Student: The starting design is a nanobody against the chaperone NapD from Lysobacter, with each chain numbered sequentially.

Target: MTAVAANAELHIASFVVQHRPEAALAMTAKIRESGDMELARAGEFRSIVLCECENQYAILDRIDALRAVPGVLNVALVYHHAEPREALKSPMPVAPALDANDHGVAP

Starting design: DVQLQESGGGLVQAGGSLRLSCAASGSDLSNGYVGWWRQAPGKEREFVARILGGKRIFLADSVKGRFTISIDSAENTLALQMNRLKPEDTAVYYCFALLVRAYWGQGTQVTVSS

A model of the two together, with the target as the first chain:
């Protein structure tokens, strides 16, 4: 069942994290140690985190990991795009969002 | 509101070079997930290259060694330097930015003649 790495999907997502100011250090450390997240904007009470993972379950795991940081109040998935290598050969919309690759996975 | 405008496309002979630019207004590209996708006639849009957080670069296997992606933070532009172009690189190239929401440019045509 396990596919070779060349068949891995491309999942990109953005999260809005609501948090207390004192959660910032722990949240940043969690993001850095994950290897697949990036702190796009650090705010006093709200921050933007980007994530690039191999599958939808990894996205959910990252959301759960951020929610577990003391002082994080909420993690909302704002954008999610999945792009499997073979599914990229299917017709894609030219609209601002890539809805054709959204298979209904959400946090 | 964020707007992305591509430029720099055109007609070039195989083996030649082009540099695409994507100018952004309404938000800063340096901290985002920004990149290029392309779509050839009759084919699906495919990933070309991206930069994450202004420094984590990834390129599709088909363009590694030939294309270079970069951000000019002062001009707030994303660039794609395309060298040793092949007819297979012929496509409309789209700029993409994920900041908190996703944004696509209108595309710029690249045509590589043999």
């Amino acid at each position: 069942m396990t596919a070779v790495a060349a068949n891995a999907e491309l999942h990109i997502a953005s999260f809005v994290v609501q948090h207390r100011p004192e959660a910032a250090l722990a949240m940043t450390a969690k993001i850095r140690e994950s290897g697949d997240m990036e702190l796009a904007r650090a705010g006093e009470f709200r921050s933007i985190v980007l994530c690039e993972c191999e599958n939808q379950y990894a996205i959910l795991d990252r959301i759960d990991a951020l929610r577990a940081v003391p002082g994080v109040l909420n993690v909302a998935l704002v954008y999610h795009h999945a792009e499997p290598r073979e599914a990229l050969k299917s017709p894609m919309p030219v609209a601002p969002a890539l809805d054709a690759n959204d298979h209904g996975v959400a946090p | 509101d964020v707007q992305l405008q591509e430029s720099g496309g055109g007609l070039v002979q195989a083996g030649g070079s082009l540099r695409l630019s994507c100018a952004a207004s309404g938000s800063d590209l340096s901290n985002g997930y920004v990149g290029w996708w392309r779509q050839a006639p009759g084919k699906e849009r495919e990933f070309v290259a991206r930069i994450l957080g202004g420094k984590r670069i990834f390129l599709a296997d088909s363009v590694k060694g030939r294309f270079t992606i970069s951000i000019d933070s002062a001009e707030n532009t994303l660039a794609l330097q395309m060298n040793r172009l092949k007819p297979e690189d012929t496509a409309v190239y789209y700029c993409f930015a994920l900041l908190v929401r996703a944004y696509w440019g209108q595309g710029t045509q690249v045509t590589v003649s043999s």

How does it sit?

Tutor: It lies across the target's strands. In CDR3, Phe96, Leu98 and Val100 cover a largely hydrophobic patch that includes target Ile48, Leu50 and Tyr79. Tyr33 in CDR1 and Arg50 in CDR2 engage target Glu52, while CDR2's Arg56 pairs with target Glu38. All structures and outcomes here are computed predictions, with no binding measured.

Student: The first trial swaps L52A and F96R. Should the variant keep, gain or lose binding?

Tutor: It is likely to lose a great deal, and no reliable pose emerges. Leu52 in CDR2 rests on target Glu38 and Leu50, and Phe96 on target Tyr79. Shrinking one and charging the other probably costs hydrophobic packing. The start remains the baseline, the design to beat.

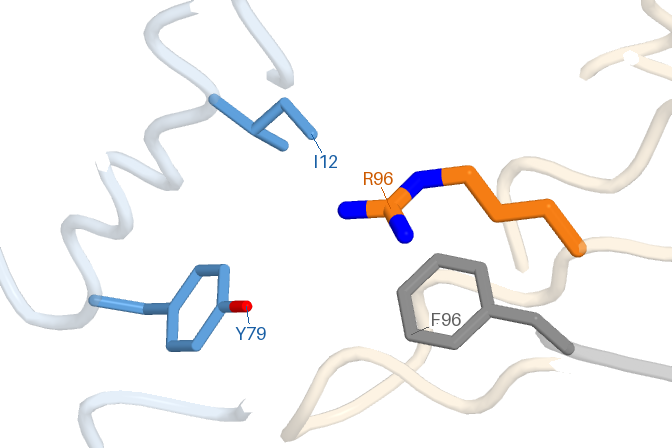
F96R near target Ile12 and Tyr79, with the old side chain gray, the new one orange and target residues blue. In every panel, a dashed line is a polar contact in that particular model; the description keeps to bonds found in a majority of the models.

Student: Would you label L52M with V100L a gain, a loss or neutral?

Tutor: A predicted gain, making it the new baseline. The pose shifts, and Met52 adds target Met37, Cys51 and Glu52 to leucine's contacts. Leu100 keeps valine's backbone hydrogen bond to target Ser14 and its packing on Ile48 and Val78, and also reaches Val16. Longer hydrophobic side chains may fill both sites better, though either swap could be responsible.

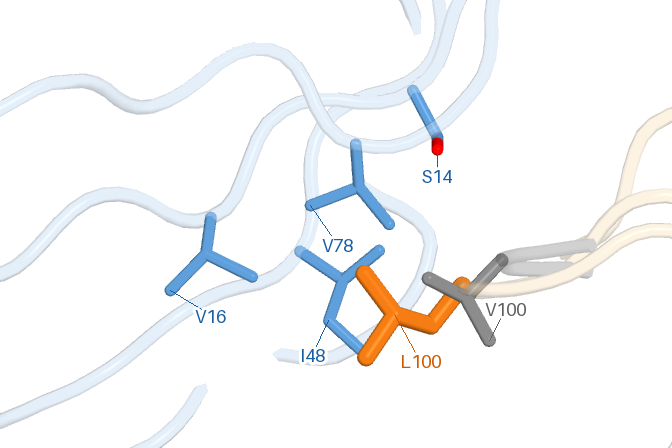
V100L beside target Ser14, Val16, Ile48 and Val78.

Student: Is R56N with L99F affinity-enhancing, affinity-reducing or neutral?

Tutor: It is predicted to enhance affinity, and both swaps carry forward. The contacts don't explain why. Asn56 gives up arginine's salt bridge to target Glu38 and hydrogen bonds to the Gly35 and Met37 backbone. Phe99 in CDR3, like leucine, only grazes the target, and as the pose moves, Met52 leaves target Leu50 and Cys51.

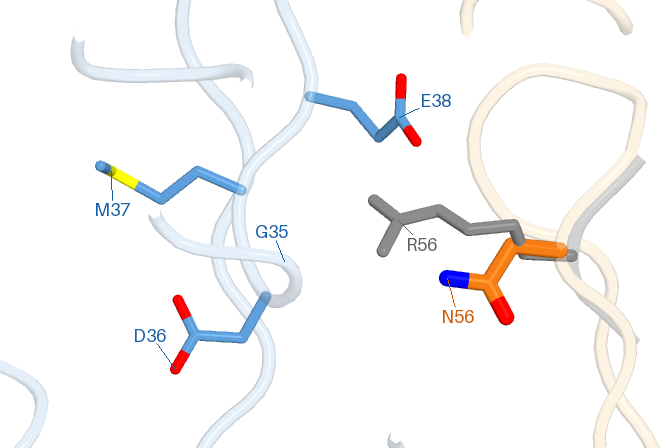
R56N beside target Gly35, Asp36, Met37 and Glu38.

Student: What is expected of binding with L98V and L100F?

Tutor: It is likely to fall sharply, so the baseline stays. Leu98 spans target Ala13, Ser14, Leu50 and Tyr79, whereas Val98 meets only Ile12 and Tyr79. Phe100 keeps target Ile48 but loses Val16, Val78 and the Ser14 hydrogen bond. The pose shifts too, suggesting that these sites need the right shape as well as hydrophobicity.

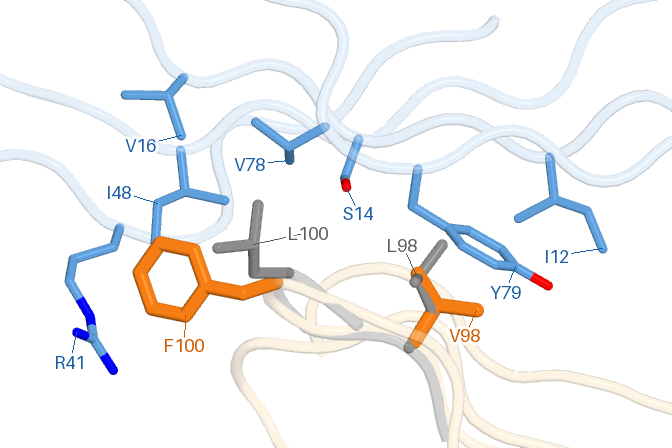
L98V and L100F among target Ile12, Ser14, Val16, Ile48, Val78 and Tyr79.

Student: Which label fits Y33H with M52R?

Tutor: A large predicted loss, without a dependable pose. Tyr33 lies against target Ile12 and hydrogen-bonds to Glu52, and the shorter histidine may not manage both. Arginine might seem suited to target Asp36 and Glu38, which Met52 touches in this baseline, but nearby opposite charge does not rescue the pair.

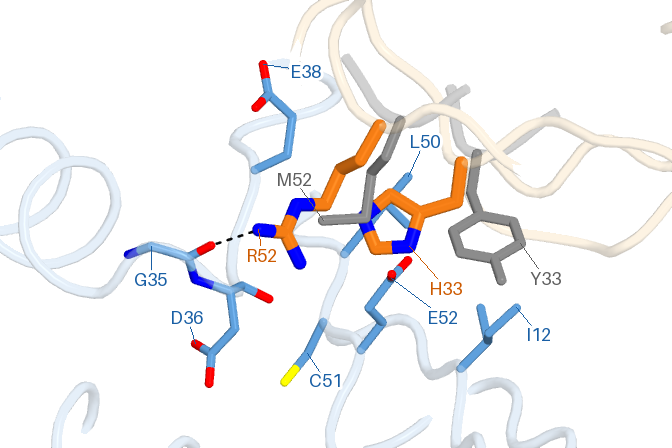
Y33H and M52R near target Ile12, Asp36, Glu38 and Glu52.

Student: How would you classify F58Y with L98G?

Tutor: As strongly affinity-reducing in the prediction, with no trustworthy placement. Phe58 in CDR2 touches target Ala3 and Val4, and tyrosine adds just a hydroxyl. Glycine removes the whole side chain covering target Leu50 and Tyr79, so it is the likelier cause, though untested alone.

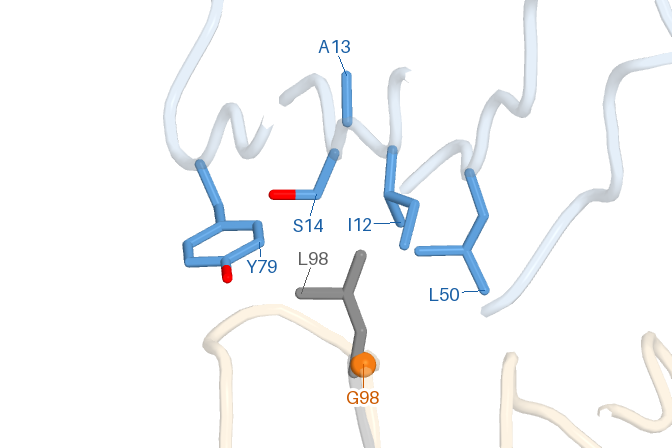
L98G by target Ile12, Ala13, Ser14, Leu50 and Tyr79.

Student: Would Y33R with F96Y keep, gain or lose binding?

Tutor: It is likely to lose heavily, and the binder's position becomes uncertain. Arg33 could in principle pair with target Glu52, but it removes the ring lying on Ile12. Tyr96 adds a polar group near target Tyr79. Either might upset the packing.

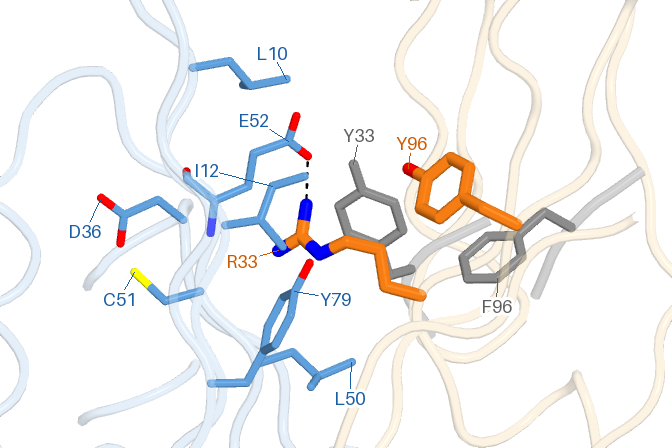
Y33R and F96Y near target Ile12, Glu52 and Tyr79.

Student: Is N56K with F58G a gain, a loss or neutral?

Tutor: A computed gain, and the baseline takes both swaps. Where asparagine only brushed the target, Lys56 forms a salt bridge with target Glu38 and hydrogen-bonds to the Gly35 and Met37 backbone. A long, positive side chain plausibly suits that acidic edge. Gly58 lets go of target Ala3 and Val4, while Met52 regains target Leu50 and Cys51, and framework Phe47 adds a backbone hydrogen bond to target Glu83. The credit cannot be divided between the swaps.

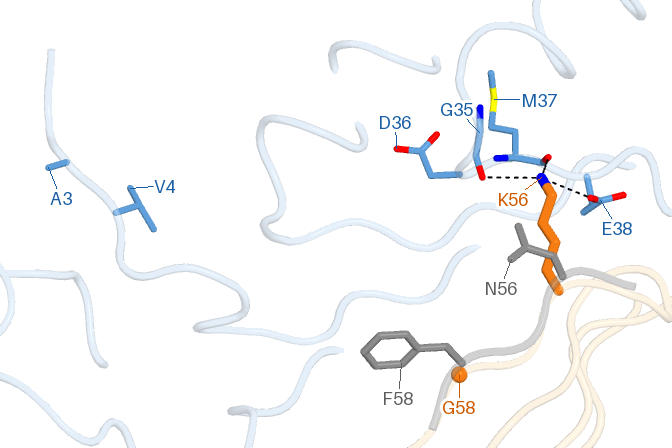
N56K and F58G with target Ala3, Val4, Gly35, Met37 and Glu38.

Student: Which affinity class does L98I with F99W fall into?

Tutor: Affinity-reducing, by a wide predicted margin. Like valine, Ile98 meets target Ile12 and Tyr79 but drops Ala13, Ser14 and Leu50, perhaps because it branches close to the backbone. Trp99 gains a backbone hydrogen bond to target Ser14, but the shifted pose pulls framework Trp37 off target Ile12 and Glu83.

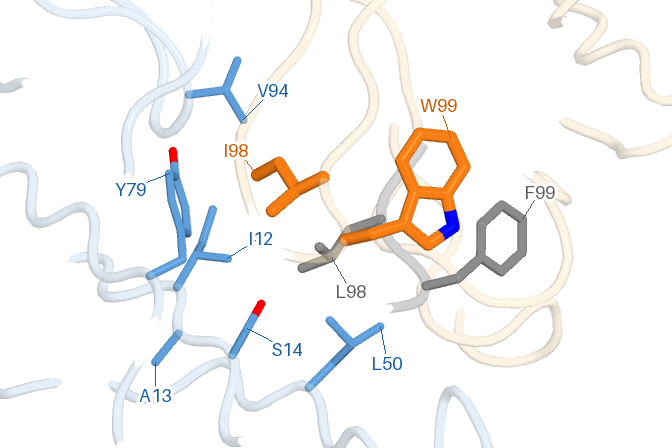
L98I and F99W near target Ile12, Ser14, Leu50 and Tyr79.

Student: What should happen to binding with M52F and A102F?

Tutor: It is likely to weaken greatly. Phe52 keeps methionine's partners and adds target Glu52, while Phe102 in CDR3 keeps alanine's contact with target Tyr79 and adds Met92. Yet the binder shifts, and Trp37 again loses target Ile12 and Glu83. The bulky rings may gain local contact at the expense of the overall fit.

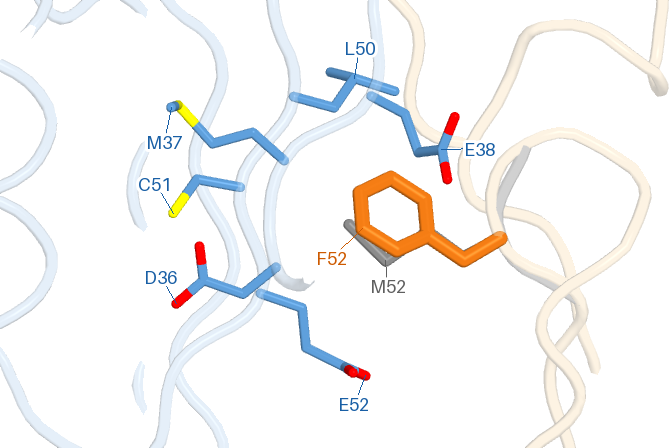
M52F beside target Met37, Glu38, Leu50, Cys51 and Glu52.

Student: How would you label Y33I with F96N?

Tutor: A major predicted loss. Ile33 touches target Ile12 and Leu50 but has no hydroxyl to offer Glu52, and Asn96 loses Tyr79 without finding another steady partner. The pose moves, and Trp37 loses the same contacts. Both aromatic residues may help seat the binder.

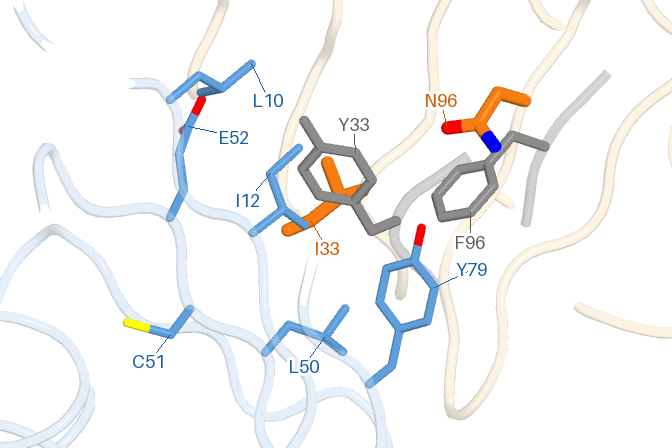
Y33I and F96N near target Ile12, Leu50, Glu52 and Tyr79.

Student: Does Y33H with L98S enhance affinity, reduce it or leave it alone?

Tutor: It is expected to reduce it severely, and no convincing pose results. Histidine again replaces the tyrosine spanning target Ile12 and Glu52. Serine is small and polar, probably a poor substitute for leucine against target Leu50 and Tyr79.

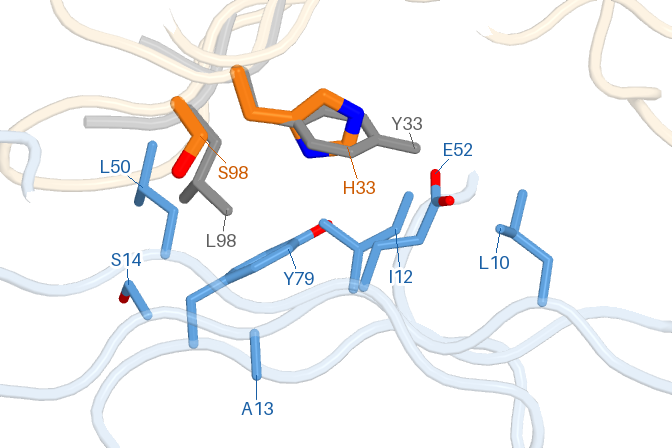
Y33H and L98S near target Ile12, Leu50, Glu52 and Tyr79.

Student: Is Y33G with R50F expected to keep, gain or lose binding?

Tutor: It is likely to lose much of it, with the pose unresolved. Target Glu52 takes a hydrogen bond from the binder's Tyr33 and a salt bridge from its Arg50. Neither new side chain can supply those, so the carboxylate would presumably lack partners.

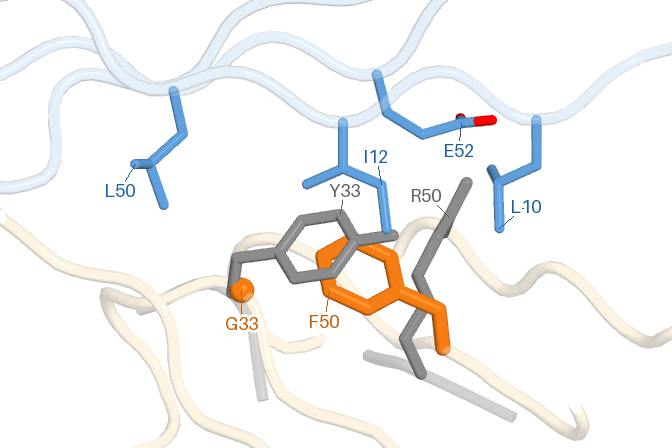
Y33G and R50F by target Leu10, Ile12, Leu50 and Glu52.

Student: Gain, loss or neutral for L98F with F99W?

Tutor: A large computed loss. Phe98 keeps leucine's partners and adds target Ile12, and Trp99 again bonds to target Ser14 through its backbone, so local contacts don't explain it. The added bulk may displace the binder, since Trp37 trades target Ile12 for Leu10 and Phe47 loses its bond to target Glu83.

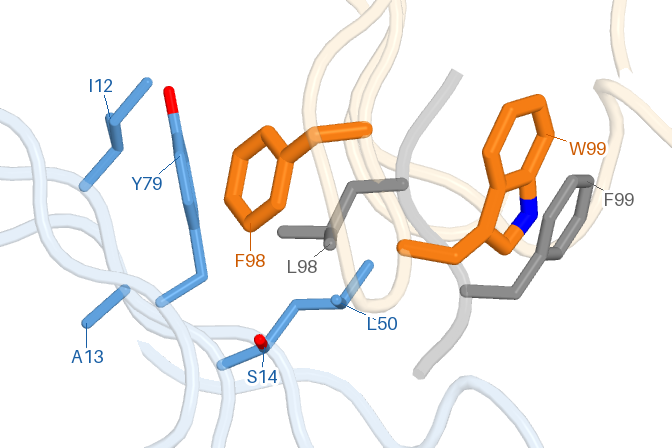
L98F and F99W near target Ile12, Ala13, Ser14, Leu50 and Tyr79.

Student: How does G32L with L100N classify?

Tutor: As affinity-reducing in the prediction, though less drastically than the other losses. Leu32 in CDR1, like glycine, hardly meets the target. Asn100 gives up leucine's firm packing on target Val16, Ile48 and Val78, and in the shifted pose the backbone bond to Ser14 passes to the binder's Phe99. A polar amide probably suits this hydrophobic patch poorly.

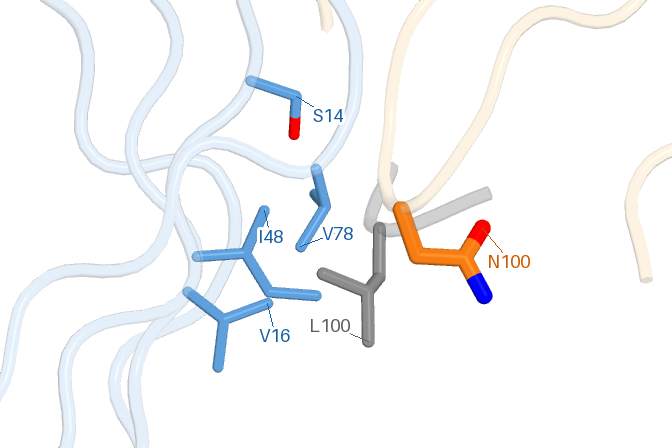
L100N beside target Ser14, Val16, Ile48 and Val78.

Student: Which way should binding go with Y33L and F96G?

Tutor: It is likely to drop steeply. Leu33 keeps target Ile12 but loses Glu52, and Gly96 leaves Tyr79. The binder shifts, losing Trp37's contact with target Ile12 and Phe47's bond to target Glu83. Hydrophobicity at position 33 seems insufficient, though the missing Phe96 ring could also be the cause.

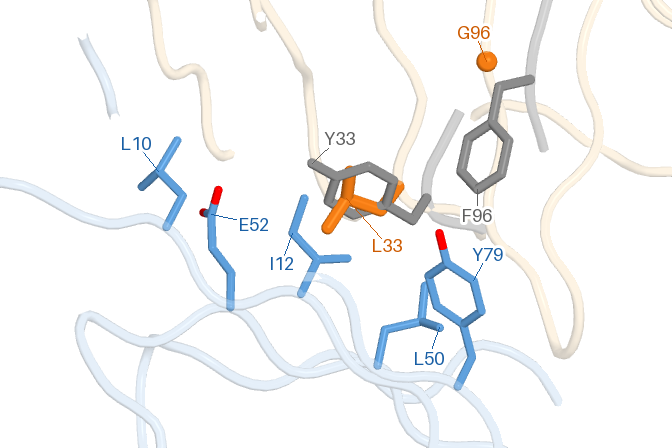
Y33L and F96G near target Ile12, Glu52 and Tyr79.

Student: What label goes with Y33F and L98Y?

Tutor: Loss, predicted to be large, with no credible pose. Phe33 keeps the ring but lacks the hydroxyl that bonds to target Glu52. Tyr98 may be too bulky and polar for leucine's place by target Leu50 and Tyr79. The baseline stands.

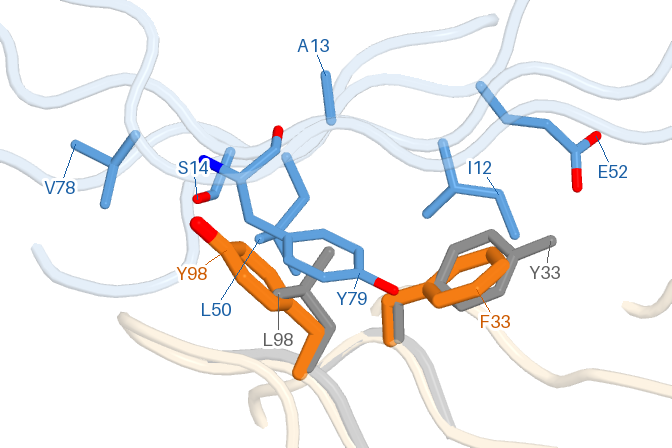
Y33F and L98Y near target Ile12, Leu50, Glu52 and Tyr79.

Student: Which design comes out best overall?

Tutor: The one from the eighth trial, which carries L52M, R56K, F58G, L99F and V100L relative to the start. It is predicted to bind far better, with a confidently modelled interface.

Final design: DVQLQESGGGLVQAGGSLRLSCAASGSDLSNGYVGWWRQAPGKEREFVARIMGGKKIGLADSVKGRFTISIDSAENTLALQMNRLKPEDTAVYYCFALFLRAYWGQGTQVTVSS

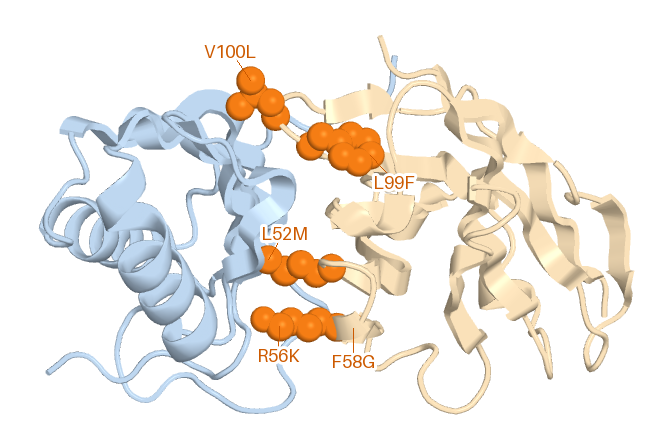
The final complex, with the target pale blue, the binder pale orange and side chains changed from the start as orange spheres.

Student: What does this target want from a binder?

Tutor: The predictions favor closely fitted hydrophobic side chains on its strands: Leu98 against target Leu50 and Tyr79, Phe96 on Tyr79, Leu100 on Val16, Ile48 and Val78, and flexible Met52 along Met37, Glu38, Leu50 and Cys51.

They also favor partners for its acidic residues: the binder's Tyr33 and Arg50 for target Glu52, and Lys56 for target Glu38, although one improved design manages without that last salt bridge. Framework Trp37 and Phe47 hydrogen-bond to target Glu83, and several poorer variants lose one or both bonds. Position 58 can do without a side chain.

Since swaps always come in pairs, individual preferences are inferences. With that caution, the predictions argue against replacing Tyr33, Phe96 or Leu98, even with close relatives, against alanine, arginine or phenylalanine at 52, against tryptophan at 99, and against aromatic or polar side chains at 100. Above all, they discourage bulk that adds local contacts but unseats the rest of the binder.